Designing a nanobody against CutA

The target is protein CutA from Passeriformes: MRAAWAALSLLLLPGLGRRAPPMATAQGTALGTAGDTARDTAGDKGDTGGSPGYVPGSVSAAFVTCPNQSVATELARALVQQRLAACVNIVPGITSVYTWQGKLEEDSEVLLMIKTRSSRVPELTEYVRSHHPYEVPEVVALPVAQGNPPYLRWVGDSVSP

The starting nanobody, numbered sequentially like the target, is: QVQLQESGGGLVQAGGSLRLSCAASGRTDSVKIMGWFRQAPGKEREFVAAVFTKLPLTYYADSVKGRFTISRDNAKNTVFLQMNSLKPEDTAVYYCAGLVLFGPSVNSGYEVYWGKGTQVTVSS

Folding the sequences together gives this model.
């Protein structure tokens, strides 16, 4: 039990498994003049304005919890590099509250918010299951009903078919 | 279940090197972290190094950082500990460990699998 506690402490320590810090990059040059031309389409039914050119639900936001920043960073990088996600937001400092075997638990964790094609969520889920240190990692996804059309298009274009 | 088998221990002079190996067998897919602990006579078992089996993350105790390197060969389910610049203080039984986290969070249940240990003796 005490040796197991020592192993678990490694998962809780900040900065474990450090990589060299990323160099602070110069600010990105503003690149796109992809103007959002205000181009309305007719025929709205109960959802006025919506997201022109976007198929509701074709993009998803997926959520994954990680034990610490190092695991979150490695998973986020891998998902983007594998083109399973367009972007992953890493949200530190979350508290996960739940009951386990009759006891209330409160864990400090890190949340990933993942933007991807809904059609890729099954493969993204399998990638997380096979690489995450938890045997049963939290992976849930919500379909995106609407949003900024150029951004939603970029999400789709960034994820491999 | 998971079985762990260490090899590579022995007697070496101070300043020398040894390489330990730990081969995992059984249900190895559930073991996501592997590592090494050591126990000197009269002392508590202490952490040495660990590596994630599926992520490029490694951890070292301060006392071995810069001298020891942990690595893995996932095709053989084997983890290695390269020990350089050995000191008499490194004399211990070295244990391989594998960690499984069963639940959806860090405190949701775990199991640790241990090898039987391999003796490392560093003479003055």
């Amino acid at each position: 039990m005490r040796a197991a506690w020592a192993a678990l402490s490694l998962l809780l320590l900040p900065g474990l498994g450090r990589r060299a810090p990323p160099m602070a990059t110069a600010q990105g040059t503003a690149l796109g003049t992809a103007g959002d031309t205000a181009r309305d389409t007719a025929g709205d039914k109960g959802d006025t304005g919506g997201s022109p050119g976007y198929v509701p639900g074709s993009v998803s936001a997926a959520f994954v919890t990680c034990p610490n920043q190092s695991v979150a960073t490695e998973l986020a990088r891998a998902l983007v590099q594998q083109r399973l996600a367009a972007c992953v937001n890493i949200v530190p400092g979350i508290t996960s509250v739940y009951t386990w075997q009759g006891k209330l638990e409160e864990d400090s964790e890190v949340l990933l918010m993942i933007k991807t094609r809904s059609s890729r969520v099954p493969e993204l889920t399998e990638y997380v299951r096979s690489h995450h240190p938890y045997e049963v990692p939290e992976v849930v996804a919500l379909p995106v009903a609407q949003g900024n059309p150029p951004y939603l298009r970029w999400v789709g274009d960034s994820v491999s078919p | 279940q998971v079985q762990l088998q260490e090899s590579g221990g022995g007697l070496v002079q101070a300043g020398g090197s040894l390489r330990l190996s730990c081969a995992a067998s059984g249900r190895t897919d559930s073991v996501k972290i592997m590592g090494w602990f050591r126990q000197a006579p009269g002392k508590e078992r202490e952490f040495v190094a660990a590596v994630f089996t599926k992520l490029p993350l490694t951890y070292y105790a301060d006392s071995v950082k810069g001298r020891f390197t942990i690595s893995r060969d996932n095709a053989k389910n084997t983890v290695f500990l390269q020990m350089n610049s050995l000191k008499p203080e490194d004399t211990a039984v070295y244990y391989c460990a594998g960690l499984v986290l069963f639940g959806p969070s860090v405190n949701s249940g775990y199991e640790v699998y241990w090898g039987k240990g391999t003796q490392v003796t560093v003479s003055s």

All structures and binding effects here are computed estimates that only experiments could confirm.

How does L55I+Y59F+L101R change binding? In the binder's CDR2, L55 rests on target V71 and L75, and Y59 on target L16 and G17. In CDR3, L101 meets target L11, P133 and Y134 and makes a backbone hydrogen bond with E135.

Prediction: It erodes binding severely, so the starting sequence remains the working design. No reliable bound arrangement emerges. A charge in the largely nonpolar site of L101 is a plausible cause, though any of the substitutions could contribute.

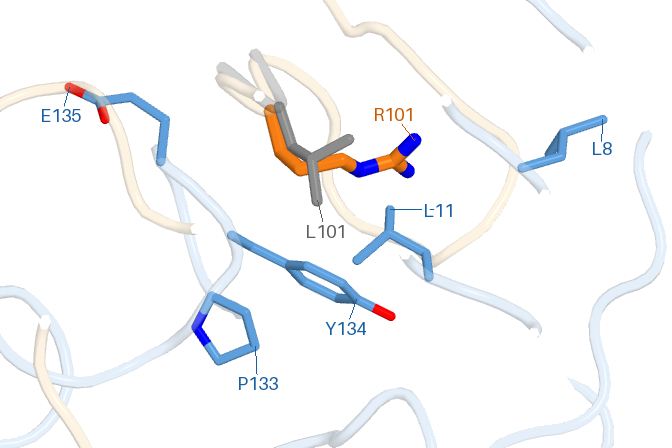
L101R is shown with the old side chain gray, the new one orange, and target residues including L11, P133 and Y134 blue. Here and below, any dashes link polar atoms that lie close in one sampled model; the discussion ignores those that don't recur across predictions.

Does P56Q+L101K+F102I do anything to binding? Binder P56 lies against target E74, L101 occupies the site just described, and F102 grazes target E135 and V136.

Prediction: Yes, it weakens it. The nanobody shifts. K101 keeps the backbone bond and touches target L12 and Y134 but leaves L11 and P133, while Q56 and I102 make little contact. Again, position 101 may be a poor place for charge.

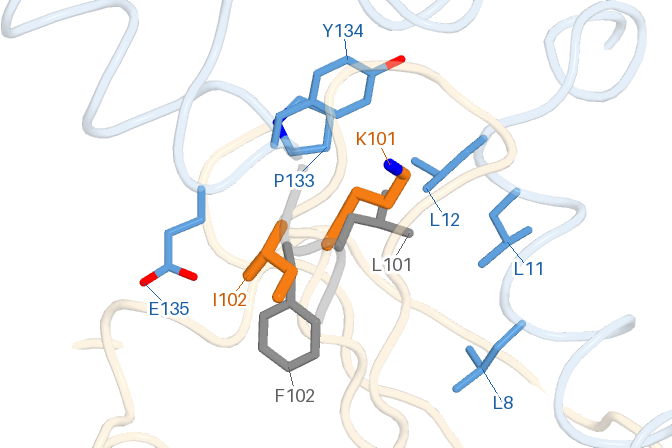
L101K+F102I is shown near target L11, L12, P133, Y134 and E135.

Is binding tighter, looser or the same with N107W? Binder N107, in CDR3, sits against target D107 and hydrogen-bonds to it.

Prediction: Looser. Tryptophan still touches D107 but lacks the hydrogen bond, and binder S105 and V106 lose their bonds to target E109 and Y134. Despite gains elsewhere, this version of the loop seems to accommodate the large ring poorly.

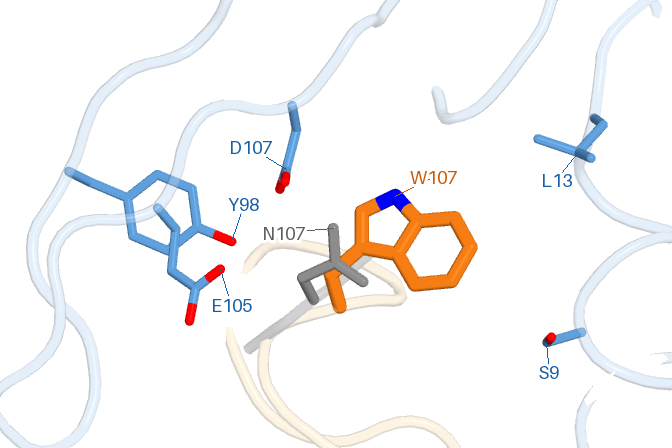
N107W is shown near target Y98, E105 and D107.

What does L55K+G109I+Y110W do to binding? Binder L55 covers target V71 and L75. In CDR3, G109 skims target W100, and Y110 leans on the target helix at A4 and L8.

Prediction: It erodes binding greatly. The model cannot place the nanobody with confidence, so there are no new contacts to interpret. Lysine on a hydrophobic patch or extra bulk in CDR3 could be responsible.

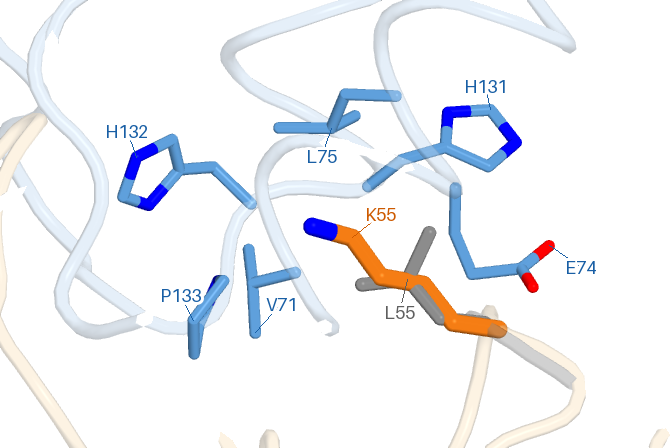
L55K is laid onto the earlier design's pose beside target V71, E74 and L75.

Does K32E affect binding at all? Binder K32, in CDR1, lies against target P133.

Prediction: Yes, it weakens it drastically, leaving no dependable pose. Backbone carbonyls near P133 and the acidic target E135 would probably welcome a positive group and repel a carboxylate.

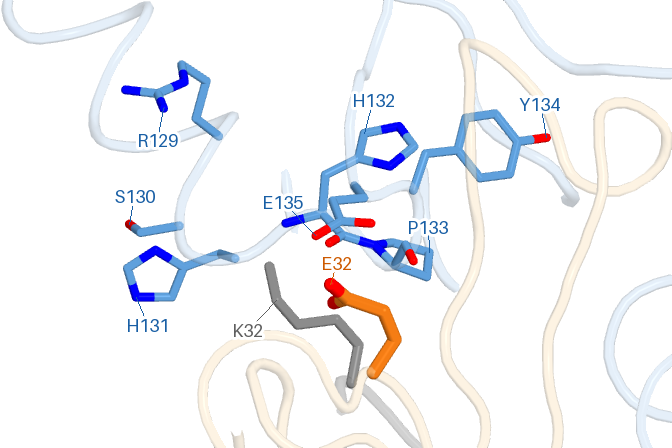
K32E is laid onto the earlier design's pose beside target R129 through E135.

What is the verdict on L101I+V106G+N107W: tighter, looser or the same? Binder L101 contacts target L11, P133 and Y134. V106 touches target L12 and D107 and bonds through its backbone to Y134, while N107 bonds to target D107.

Prediction: Tighter, and this becomes the working design. I101 trades target L11 for L12, G106 makes scant contact, and W107 rests on target D107. Binder L99 and F102 gain contacts with target L8 and W100. N107W alone was unfavorable, so context matters: perhaps glycine gives the ring room, although the isoleucine's share cannot be separated.

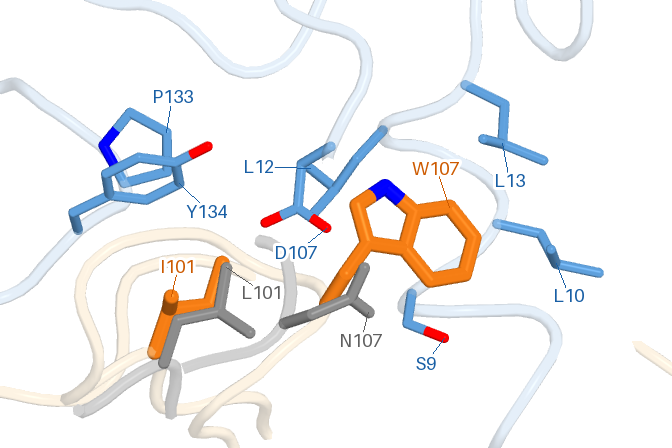
L101I+N107W is shown near target L12, D107, P133 and Y134.

How does K32R alter binding? In the working design, binder K32 touches target P133 and hydrogen-bonds to the backbone of R129 and H132.

Prediction: It boosts binding and is carried forward. Arginine keeps those contacts and also reaches the backbone of target S130. Its broad guanidinium group likely serves this run of carbonyls well enough to offset the like charge of target R129.

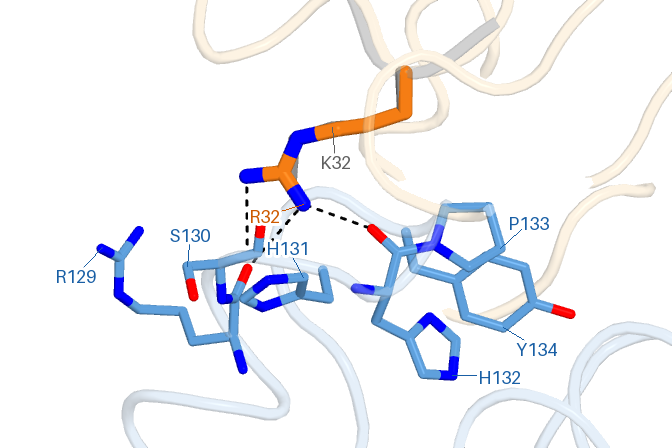
K32R is shown beside target R129, S130, H132 and P133.

Does K54R+F102P+S105G make any difference? Binder K54, in CDR2, touches target H131, and F102 touches target W100. S105 hydrogen-bonds to target Y98 and D107 and contacts Y134.

Prediction: Yes, it strengthens binding, and all three join the working design. R54 adds a bond to the backbone of target S130. P102 stays on W100 and gains backbone bonds with target E135 and V136, while G105 hardly engages. Binder W107 now nestles among target L12, P67, D107, E109 and Y134. Rigid proline and flexible glycine may together reshape CDR3, but no single substitution can take the credit.

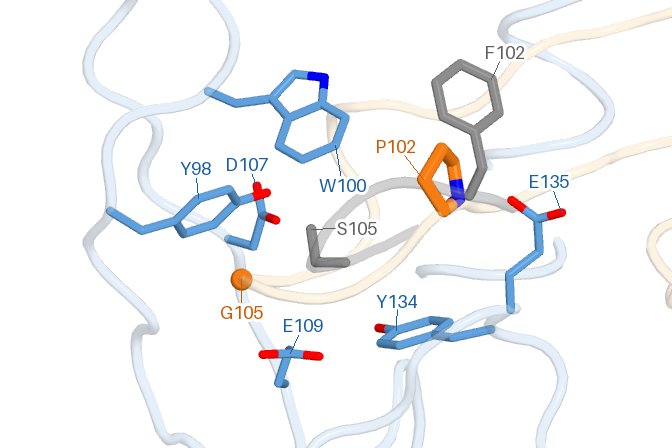
F102P+S105G is shown near target Y98, W100, D107 and E135.

Tighter, looser or the same with Y59E? Binder Y59 lies over target L16 and G17 and hydrogen-bonds to N68.

Prediction: About the same, and the working design keeps tyrosine. Glutamate only brushes target L11, G17 and R18, which suggests that the tyrosine's contacts contribute little.

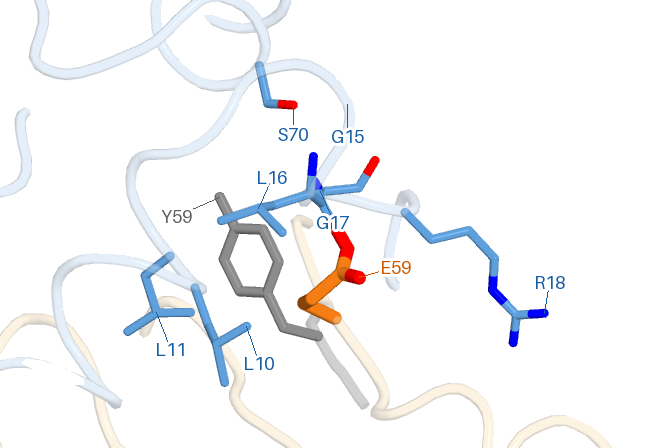
Y59E is shown near target L11, L16, G17 and R18.

What happens to binding with R32K+I101L+W107S? Binder R32 bonds to the target backbone at R129 and H132, I101 touches target L11 and Y134, and W107 fills its niche beside target D107.

Prediction: It erodes sharply. K32 and L101 keep their predecessors' hydrogen bonds. S107 bonds to target D107 and touches E105, but gives up L12, P67, E109 and Y134. Losing the ring's broad surface probably hurts, as may undoing K32R.

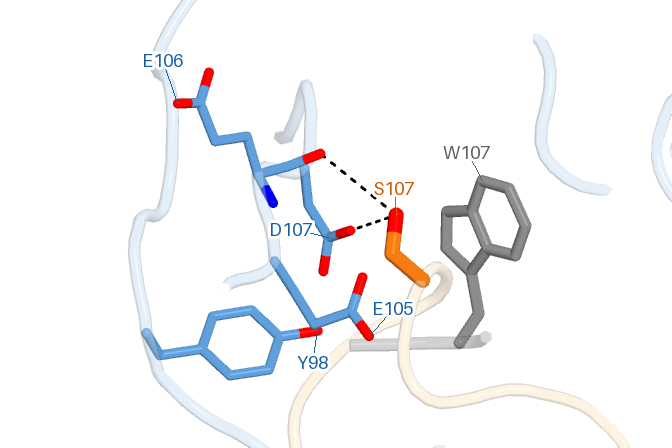
W107S is shown near target Y98, E105 and D107, with the old binder laid onto the new pose.

Does R32K+P56G+W107N do anything to binding? Binder R32 and W107 hold the contacts just described, while P56 rests on target E74 and shares a backbone bond with A20.

Prediction: Yes, it weakens it greatly. K32 keeps the same partners, but G56 has no lasting contact. N107 hydrogen-bonds to target Y98, E106 and D107, while binder P102 loses its hold on target W100 and E135. The new polar bonds apparently cannot make up for what is lost.

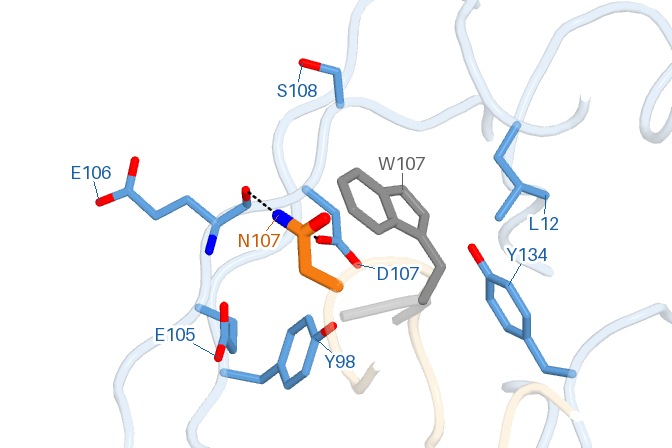
W107N is shown near target Y98, E105, E106 and D107.

Is F52Y+L55S+L57K tighter, looser or the same? These CDR2 residues all surround target V71, with F52 also reaching target P133, L55 reaching L75 and H131, and L57 reaching S70 and E74.

Prediction: Far looser, with no trustworthy pose. Each substitution adds polarity, which likely spoils the hydrophobic cover over this target helix.

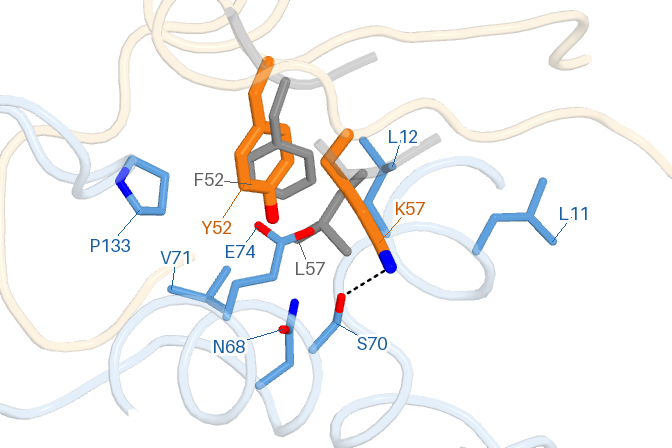
F52Y+L57K is shown near target S70, V71, E74 and P133.

How does I101L+P102R+W107N change binding? Binder I101 and P102 pair with the target backbone around E135, P102 also touches target W100, and W107 spans its niche from target L12 to Y134.

Prediction: It erodes binding. L101 keeps its backbone bond, and N107 bonds to target E106 and D107. R102 forms a salt bridge with target E135, but the proline's contacts disappear, as does a bridge from binder R27 to E135. The design seems merely to swap salt bridges while shedding packing.

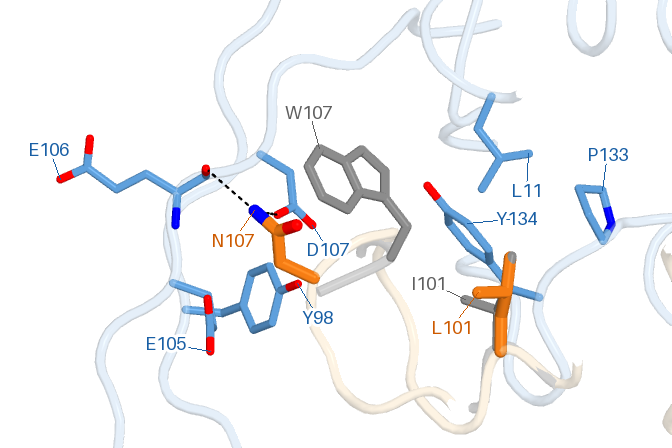
I101L+W107N is shown near target E105, D107, P133 and Y134.

Does F52S+I101S+G103L matter for binding? Binder F52 touches target V71 and P133, I101 touches target L11 and Y134, and G103 in CDR3 just skirts target Y134 and V136.

Prediction: Yes, it weakens it severely. L103 reaches target W100, but both serines are nearly or wholly disengaged, and position 101 loses its backbone bond. Serine is probably too small and polar for these sites.

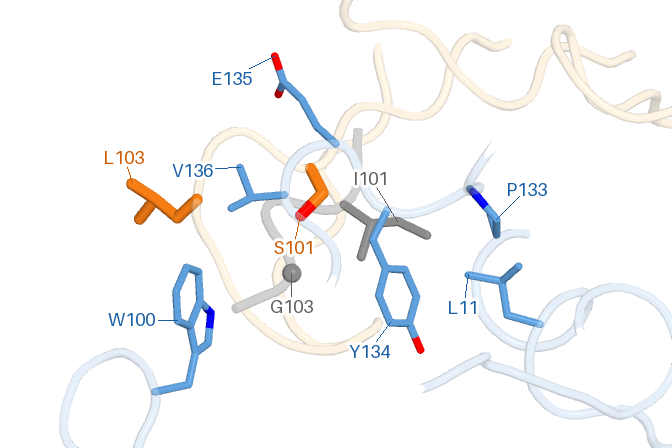
I101S+G103L is shown near target L11, W100, Y134 and E135.

What is the verdict on L57I+P102K+W107Y? Binder L57 contacts target S70, V71 and E74, P102 holds target W100, E135 and V136, and W107 sits between target L12, P67, D107, E109 and Y134.

Prediction: Looser. I57 preserves the leucine's contacts, whereas K102 and Y107 make only glancing ones. The CDR3 substitutions are thus the likelier cause, and an aromatic ring alone may not suffice at 107.

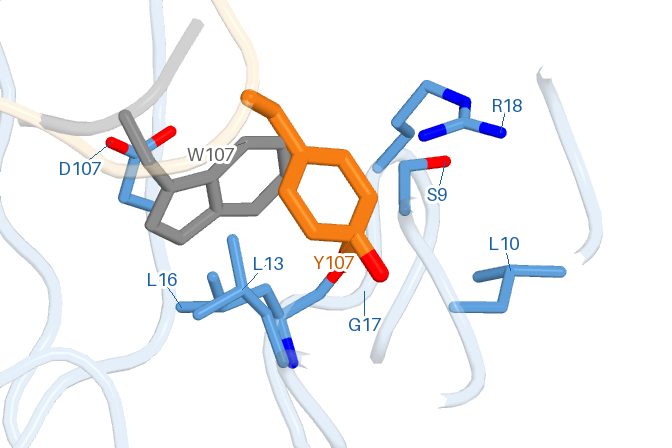
W107Y is shown near target S9, L10, L13 and D107.

What does R27N+P102N+S108R do to binding? Binder R27, in CDR1, forms a salt bridge with target E135, and P102 touches target W100 and pairs with E135 and V136. Binder S108 hydrogen-bonds to target Y98, E105 and D107.

Prediction: It erodes binding heavily. R108 gains salt bridges with target E105 and D107, and N102 bonds to the target backbone, but N27 disengages and the pose shifts. Attractive local contacts apparently fail to repay the wider disturbance.

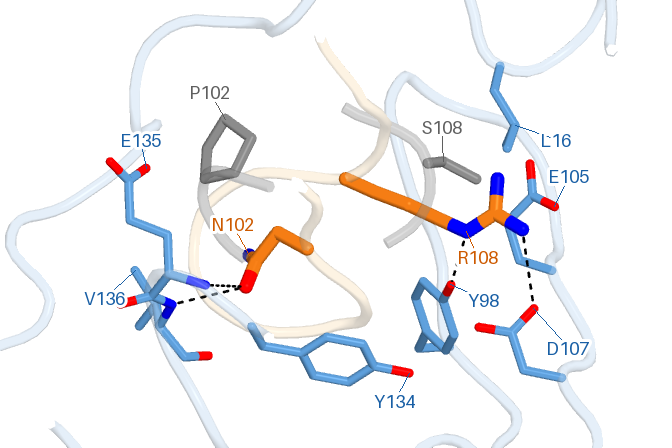
P102N+S108R is shown near target E105, D107, E135 and V136, with the old binder laid onto the new pose.

Does Y59I change anything? Binder Y59 still covers target L16 and G17 and bonds to N68.

Prediction: Not really, binding is about the same, and tyrosine stays. Isoleucine touches target L11 and L16 without the hydrogen bond. Together with Y59E, this points to a tolerant position.

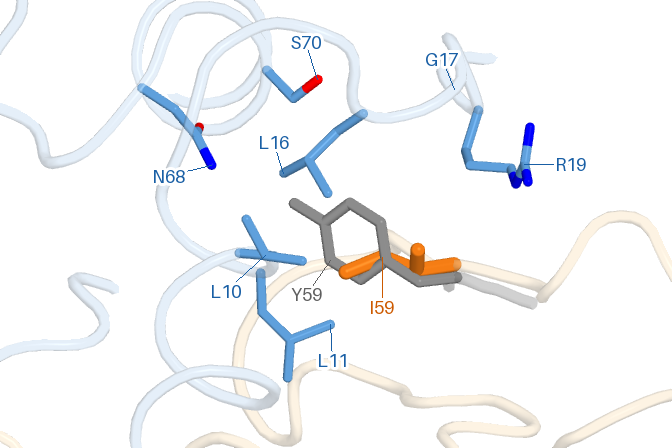
Y59I is shown near target L11, L16, G17 and N68.

The best design carries K32R+K54R+L101I+F102P+S105G+V106G+N107W. It has a confidently modelled interface and is predicted to bind far better than the starting nanobody.

Its sequence is: QVQLQESGGGLVQAGGSLRLSCAASGRTDSVRIMGWFRQAPGKEREFVAAVFTRLPLTYYADSVKGRFTISRDNAKNTVFLQMNSLKPEDTAVYYCAGLVIPGPGGWSGYEVYWGKGTQVTVSS

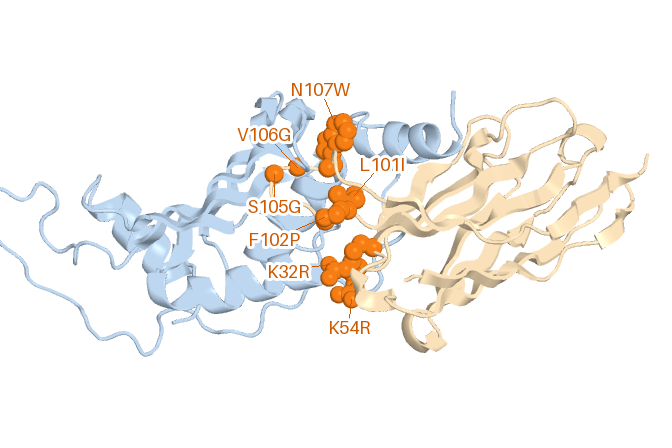
The whole complex is shown with the target pale blue, the binder pale orange, and side chains that differ from the start as orange spheres.

So what does CutA want from a binder? The predictions favor hydrophobic side chains at binder positions 52, 55 and 57, around target V71, and arginine at 32, facing the target backbone from R129 to H132. Arginine also suits 54, though it was never tested alone. In CDR3 they favor isoleucine at 101 and proline at 102, paired with the target backbone at E135 and V136, along with tryptophan at 107 when glycines precede it. Binder position 59 appears forgiving.

The predictions disfavor an acid at binder position 32, as well as combinations that put charged or small polar residues in the CDR2 cluster or at 101, or that replace P102 or W107. Most of this evidence comes from grouped substitutions, but it repeatedly favors keeping broad packing and backbone pairing over trading them for new side-chain hydrogen bonds or salt bridges.